Biochemist: The target is the negative regulator of beta-lactamase expression from Bacteroidales: MIKQRNITLIVVHCTASRCTSNLTPEALDSMHKRQGFAECGYHYYITKDGTIHHMRDITHVGAHAKGYNTPSIGVAYEGGLDASGRAADTRTDAQKQSLETLLRFLLLTYPGAKICGHRDLSPDLNHNGTIEPCEYIKQCPCFCVSIEYGYLAVNGE

The starting minibinder is: QKLEIDFSKLSPQEKNRVLKNLIIMIMYMLGLSSKELKGKTYTDYSKMSLKKANKMLDILNGVIKLKLSKKKRKEARKAEKALRKLIA

Here is the predicted structure of the unmutated complex.
Amino acid sequence: MIKQRNITLIVVHCTASRCTSNLTPEALDSMHKRQGFAECGYHYYITKDGTIHHMRDITHVGAHAKGYNTPSIGVAYEGGLDASGRAADTRTDAQKQSLETLLRFLLLTYPGAKICGHRDLSPDLNHNGTIEPCEYIKQCPCFCVSIEYGYLAVNGE
Amino acid sequence: QKLEIDFSKLSPQEKNRVLKNLIIMIMYMLGLSSKELKGKTYTDYSKMSLKKANKMLDILNGVIKLKLSKKKRKEARKAEKALRKLIA
Repeated sequence: MIKQRNITLIVVHCTASRCTSNLTPEALDSMHKRQGFAECGYHYYITKDGTIHHMRDITHVGAHAKGYNTPSIGVAYEGGLDASGRAADTRTDAQKQSLETLLRFLLLTYPGAKICGHRDLSPDLNHNGTIEPCEYIKQCPCFCVSIEYGYLAVNGE
Repeated sequence: QKLEIDFSKLSPQEKNRVLKNLIIMIMYMLGLSSKELKGKTYTDYSKMSLKKANKMLDILNGVIKLKLSKKKRKEARKAEKALRKLIA
């Protein structure tokens, strides 16, 4: 059963987990429930092997981007930190392939939606358009979504 | 206005990954669980023929076009039957 919300935004996240660790869908769901969420905050989750997991029913408002949950779908990939815990684009080739496939699918489902990264939603704390490096949200998803996937929204809707 | 994939350009490993994800997306759109497909969402599809792989993609594209309106139960059941036959 699919009941459509008015989706205008697709937000890409990372889980901020080390590329050397494994964060199963079950562990991610448990982690979010311990934080007080009724279910995982993301709608989709892409593990390092490229498998797409449905985590939250798309008819439910997510819990992944404060101020932007209502109009959006949250997509997270497993990773975002290198082995030393520093922010890095740790996406495997399988994750890159699956993320592109998923984003194309979502744009067909929600024509006109925009695609952005979680960090693209951060408040501008110094009022010059620069996101401060030390805030958690500023680096998620640890790659530039607009450079890599912006063409999907411009060309398709 | 549809998802397009050229399976002939994919390695066997890439083809398997894409096909599994197509099944997962079809299941979600149709409201099916992994138990209802007897774990077929995790079968190795690396050797699936290009003809069958393209049929899988056609099923997903058909389901996307439904936009799963209230009156589309008959078409949804047809897609489920086609999926079950394809991966049987």

Structural biologist: Every structure and outcome here is a computed prediction, and none has been tested by experiment.

Biochemist: The first trial changes the binder by N21→T + I24→T, both in helix 1. N21 hydrogen-bonds to target S98 and the backbone of G50 and I52, and rests against I52. Binder I24 only grazes target T51, I52 and H54. Would this variant hurt the binder's grip?

Structural biologist: Yes, it is predicted to weaken binding severely, leaving no reliable placement on the target. Losing the asparagine's hydrogen bonds is a plausible cause, but this trial cannot separate the changes. The starting design remains the baseline.

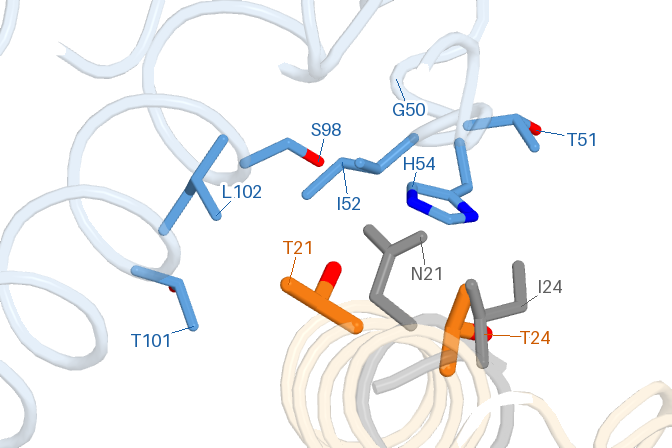
N21→T + I24→T, with old side chains in gray, new ones in orange, and target residues, including G50, I52 and S98, in blue. Here and below, any dashes link polar atoms that lie close in one sampled model; a bond that most other predictions lack is treated as absent in the text.

Biochemist: Also in helix 1, E14 lies against target Q97, while binder Y28 contacts target H54 and I58 and hydrogen-bonds to the I58 backbone. Good or bad for binding: E14→Q + Y28→R?

Structural biologist: Very bad, by prediction, and no convincing bound arrangement emerges. The pair removes a negative charge and trades an aromatic ring for a positive one, and either change could be responsible.

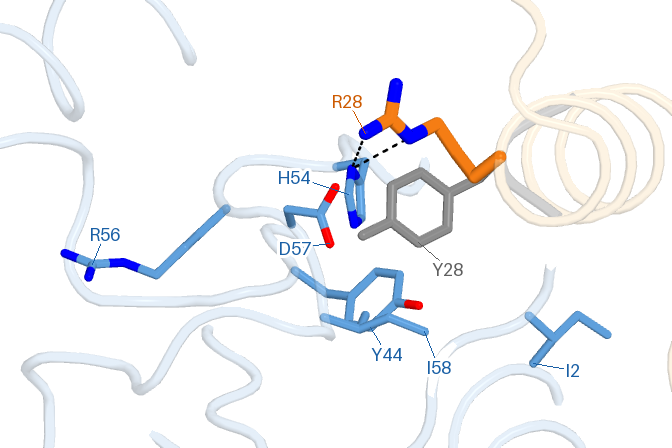
Y28→R, with target residues including Y44, H54, D57 and I58.

Biochemist: M29, in helix 1, leans on target F105. Does M29→F help or hurt?

Structural biologist: Neither, as modelled. Phenylalanine also meets F105, so one hydrophobic side chain seems to stand in for the other. The baseline keeps methionine.

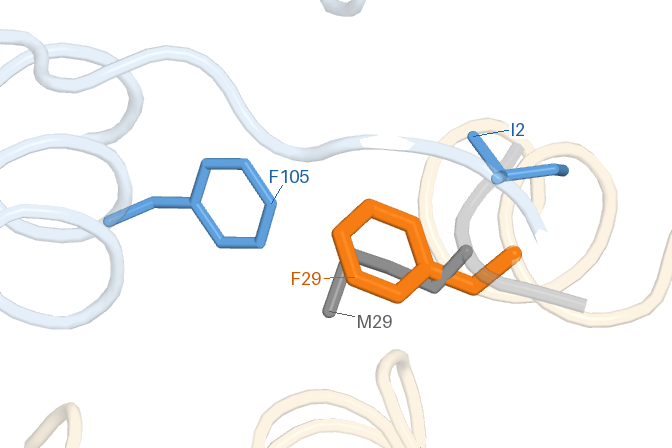
M29→F beside target I2 and F105.

Biochemist: Consider I24→T alone, at the position that skims target T51, I52 and H54. Does it raise, lower or preserve binding?

Structural biologist: It raises predicted binding and becomes the baseline. T24 only brushes target I52, but binder L3 now reaches target L108, and backbone hydrogen bonds link binder E4 and E14 to target R104 and Q97, respectively. A smaller, more polar side chain may let the helix settle against the target strand.

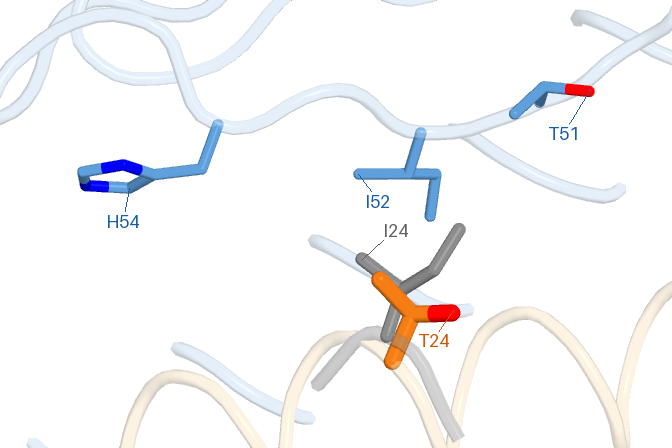
I24→T beside target T51, I52 and H54.

Biochemist: Next is Y28→S + L37→I. The tyrosine sits against target H54 and I58, bonding to the latter's backbone, while L37, in helix 2, has no consistent target contact. Would this pair loosen the grip?

Structural biologist: No, it is expected to improve it, and both changes join the baseline. S28 hydrogen-bonds to target Y44 and nestles against Y44 and H54. Binder T24, M29 and L60 pick up packing with target I52, T109 and F105, respectively, though the previous trial's added contacts disappear. A small residue at 28 may allow a closer fit, but L37→I could contribute too.

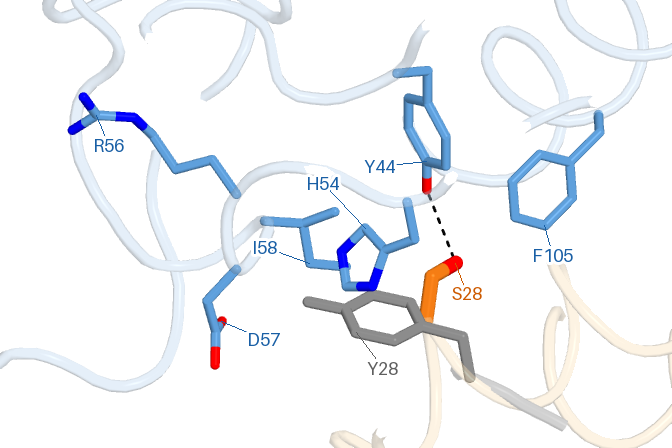
Y28→S, with target residues including Y44, H54 and I58.

Biochemist: Binder N21 hydrogen-bonds to target S98 and the backbone of G50 and I52. Is N21→D good or bad for binding?

Structural biologist: Bad, with a large predicted loss and no dependable pose. Aspartate has nearly the same shape, but lacks the amide's hydrogen-bond donor and carries a charge, which is probably costly against backbone carbonyls.

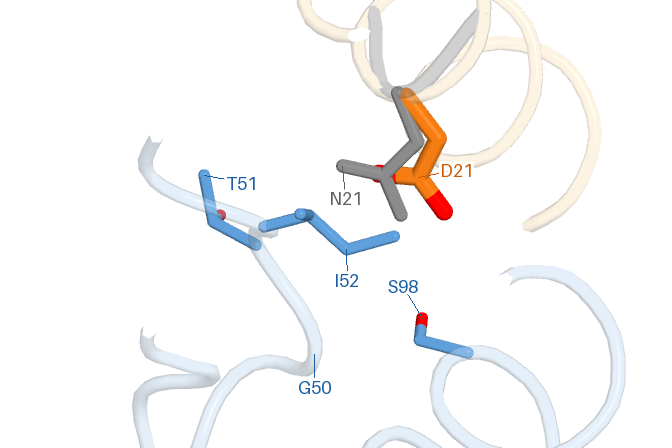
N21→D overlaid on the baseline pose, with target G50, T51, I52 and S98.

Biochemist: That asparagine also packs against target I52. Does the hydrophobic N21→I help or hurt?

Structural biologist: It hurts predicted binding badly, and again the binder has no clear placement. Isoleucine's side chain cannot hydrogen-bond, which suggests that packing alone is not enough here.

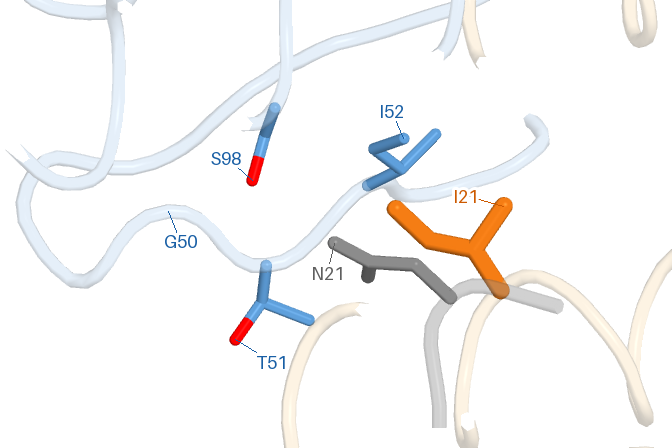
N21→I overlaid on the baseline pose, with target G50, T51, I52 and S98.

Biochemist: Consider Y42→S in helix 2, where the tyrosine makes no lasting contact with the target. Does it raise, lower or preserve binding?

Structural biologist: It raises computed binding and is carried forward. S42 has no steady partner on the target either, but binder M29 gains target I58, and binder S34 hydrogen-bonds to the side chain and backbone of target H54. Removing the ring may let helix 2 shift, though the contacts at 42 itself explain nothing.

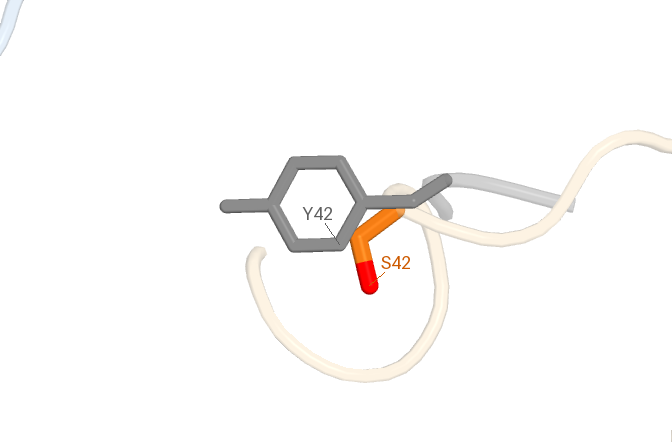
Y42→S on the binder, with no target residue near enough to show.

Biochemist: L68, in helix 3, rests on P111 in a target loop. Would L68→Y hurt the binder's hold?

Structural biologist: No, binding is predicted to hold steady. Tyrosine rests on the same proline, and its ring and hydroxyl apparently add little. Leucine stays.

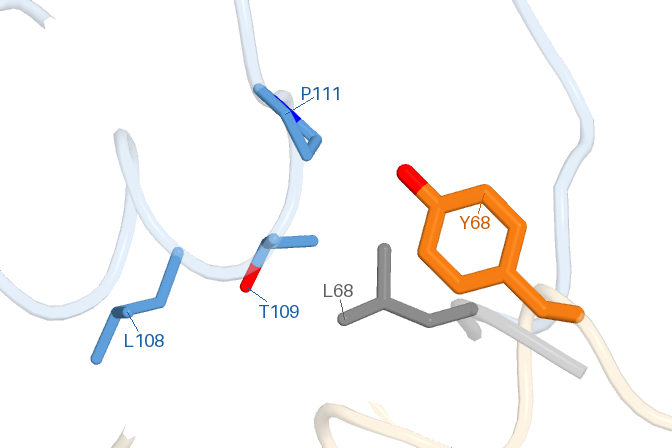
L68→Y beside target L108, T109 and P111.

Biochemist: M25, in helix 1, presses against L102 and F105 on a target helix. Good or bad for binding: M25→R?

Structural biologist: Very bad in the prediction. The binder adopts another pose, where R25 has no stable target contact. That hydrophobic patch probably cannot accommodate a buried charge.

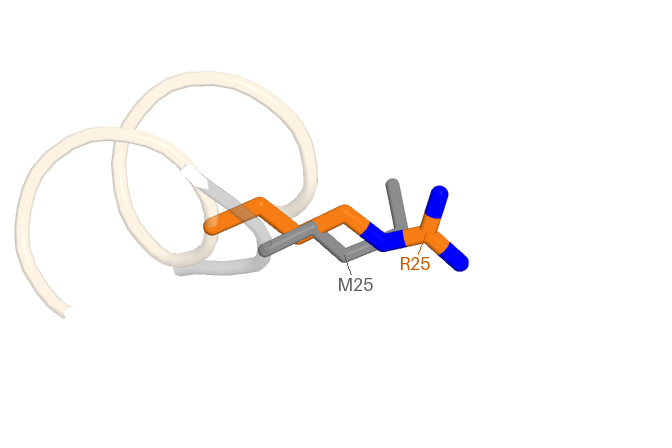
M25→R, with the two binders superimposed.

Biochemist: In the current baseline, T24 touches target I52 and hydrogen-bonds to its backbone. Does reverting with T24→I help or hurt?

Structural biologist: It hurts modelled binding. Isoleucine still touches I52, but the backbone bond is gone, as is the bond from binder S34 to the target H54 side chain. Threonine's hydroxyl seems to suit this strand.

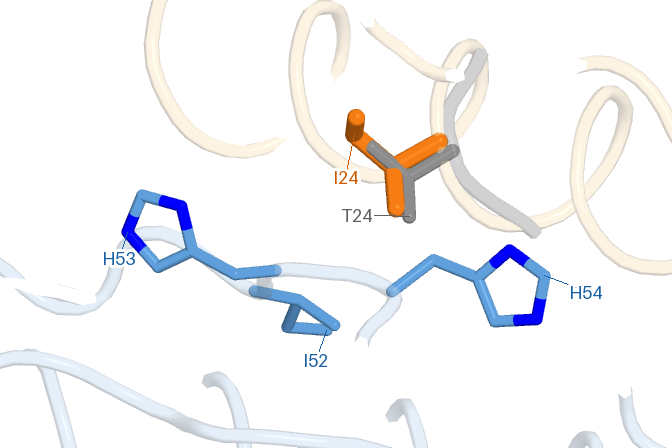
T24→I beside target I52, H53 and H54.

Biochemist: Consider M25→Q, an uncharged replacement for the methionine on target L102 and F105. Does it raise, lower or preserve binding?

Structural biologist: It lowers predicted binding sharply. The binder sits differently, and Q25 finds no consistent partner. Glutamine is about methionine's size, so together with the arginine result, this points to a need for hydrophobicity.

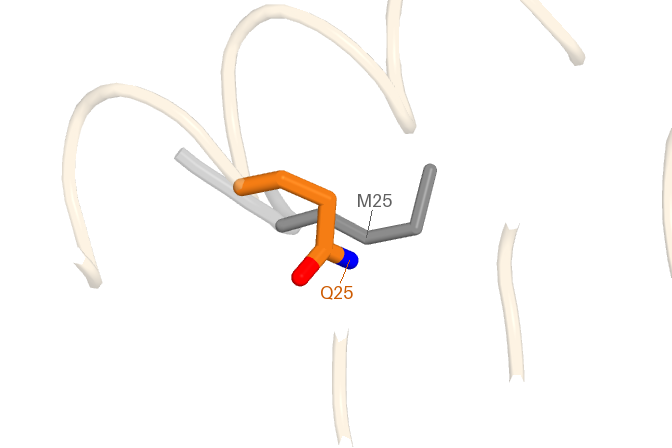
M25→Q, with the two binders superimposed.

Biochemist: Binder S28 lies against target Y44 and H54, with a hydrogen bond to Y44. Would S28→R hurt the grip?

Structural biologist: Yes, it is expected to weaken binding greatly. R28 contacts and hydrogen-bonds to target H54 and forms a salt bridge with target D57. Yet binder T24 loses its packing on target I52, and binder M29 loses target I58 and T109. The long side chain probably props the helix away, costing more than its new bonds repay.

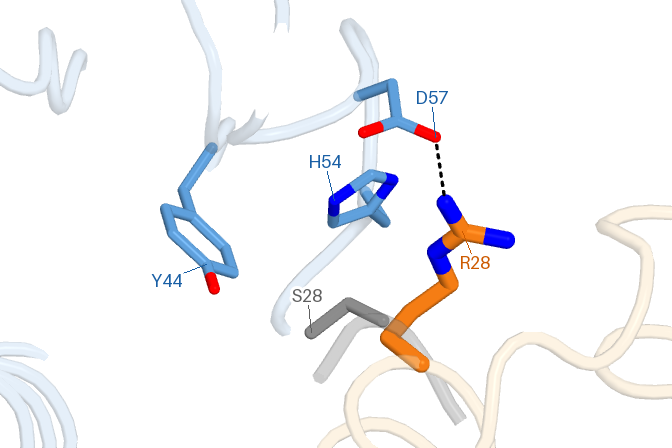
S28→R beside target Y44, H54 and D57.

Biochemist: N21→Q lengthens the side chain that bonds to target G50, I52 and S98. Is that good or bad for binding?

Structural biologist: Bad, by a wide predicted margin. The pose changes and Q21 holds no steady contact. The amide is still there, so the site appears to demand asparagine's reach as well as its chemistry.

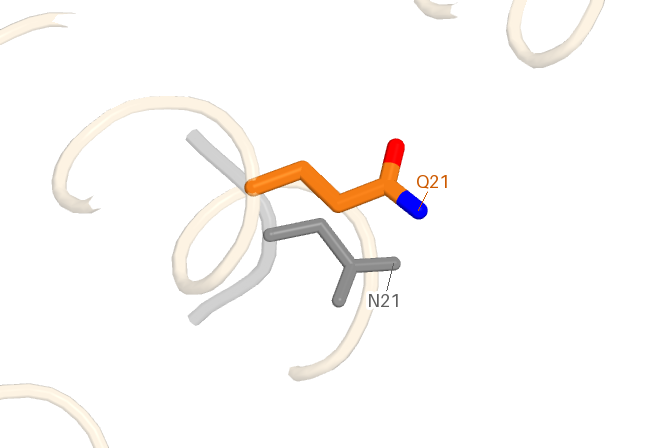
N21→Q, with the two binders superimposed.

Biochemist: S28→A removes the hydroxyl that bonds to target Y44. Does it help or hurt?

Structural biologist: Neither, according to the prediction. Alanine still fits against target Y44 and H54, and binder S34 adds packing on H54. Small size seems to matter more than the hydrogen bond. The baseline keeps serine.

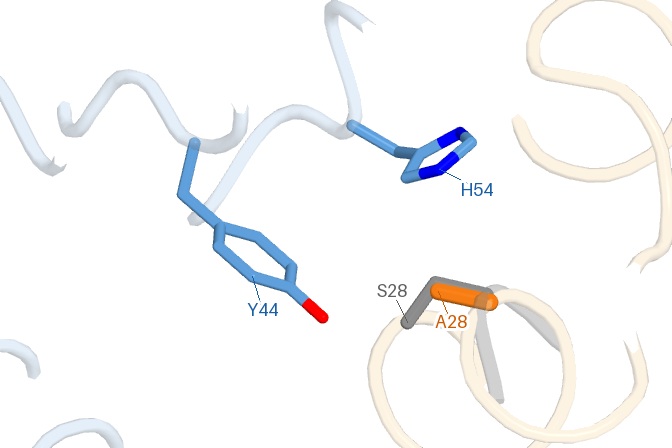
S28→A beside target Y44 and H54.

Biochemist: Consider S28→T + M29→F. The serine meets target Y44 and H54, and the methionine now spans target I58, F105 and T109. Does the pair raise, lower or preserve binding?

Structural biologist: It lowers computed binding. T28 keeps both neighbors without the Y44 hydrogen bond, and F29 keeps F105 and T109 but loses I58. Threonine's branch may crowd the site, or the I58 contact may matter. M29→F was neutral before methionine had that contact, so neither change can be singled out.

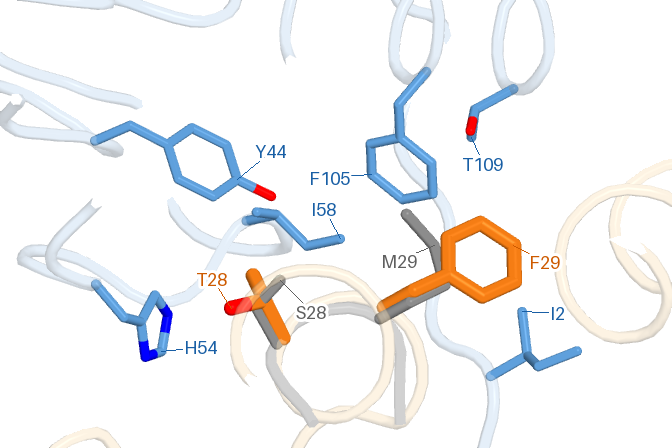
S28→T + M29→F, with target residues including Y44, H54, I58 and F105.

Biochemist: L60, in helix 3, also lies against target F105. Would L60→Q weaken the binder's hold?

Structural biologist: Yes, the predicted loss is large. Q60 makes no persistent contact with the target. Leucine likely completes a hydrophobic cluster around F105, a role that a polar amide fills poorly.

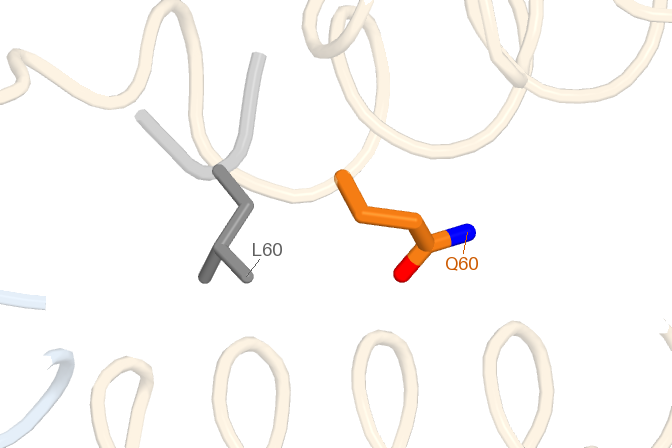
L60→Q, with the two binders superimposed.

Biochemist: Binder S28 contacts target Y44 and H54, and binder I64, in helix 3, contacts target F105 and L108. Good or bad for binding: S28→Y + I64→T?

Structural biologist: Bad, as modelled. Y28 touches target H54 and I58 and regains its bond to the I58 backbone, while T64 keeps the isoleucine's partners. Binder T24 and M29 lose the same packing as with arginine at 28. That suggests bulk is again the trouble, although a more polar residue at 64 may share the blame.

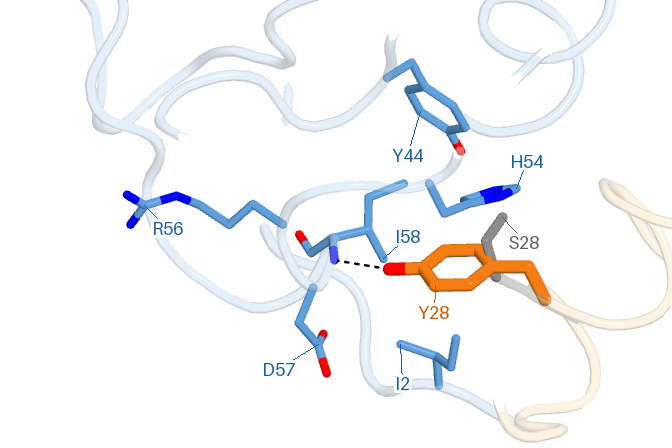
S28→Y, with target residues including Y44, H54 and I58.

Biochemist: Which design ranks highest overall?

Structural biologist: The one carrying I24→T + Y28→S + L37→I + Y42→S. It is predicted to bind far better than the start, with a confidently modelled interface. Its sequence is: QKLEIDFSKLSPQEKNRVLKNLITMIMSMLGLSSKEIKGKTSTDYSKMSLKKANKMLDILNGVIKLKLSKKKRKEARKAEKALRKLIA

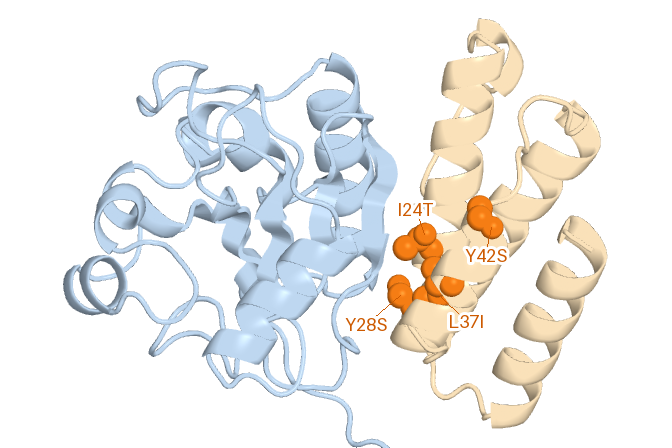
The final complex, with the target in pale blue, the binder in pale orange, and side chains that differ from the start as orange spheres.

Biochemist: What does this target want from a binder?

Structural biologist: The predictions favor precise polar contacts beside a hydrophobic cluster. On the polar side, binder position 21 calls for asparagine, bonding to target S98 and the backbone of G50 and I52. Threonine suits position 24 better than isoleucine, and position 28 favors a small residue, serine or alanine, against target Y44 and H54.

On the hydrophobic side, binder M25, M29, L60 and I64 gather around target F105, with the clearest evidence for nonpolar side chains at 25 and 60. Position 68 accepts leucine or tyrosine. In helix 2, binder S34 and I37 meet target H54, and binder K38 forms a salt bridge with target E26, though none of these is tested alone. Serine is favored over tyrosine at 42, apparently indirectly.

The predictions argue against altering the length or chemistry of N21, putting polar or charged groups into the hydrophobic cluster, or placing a bulky residue at 28, even one that makes new bonds of its own.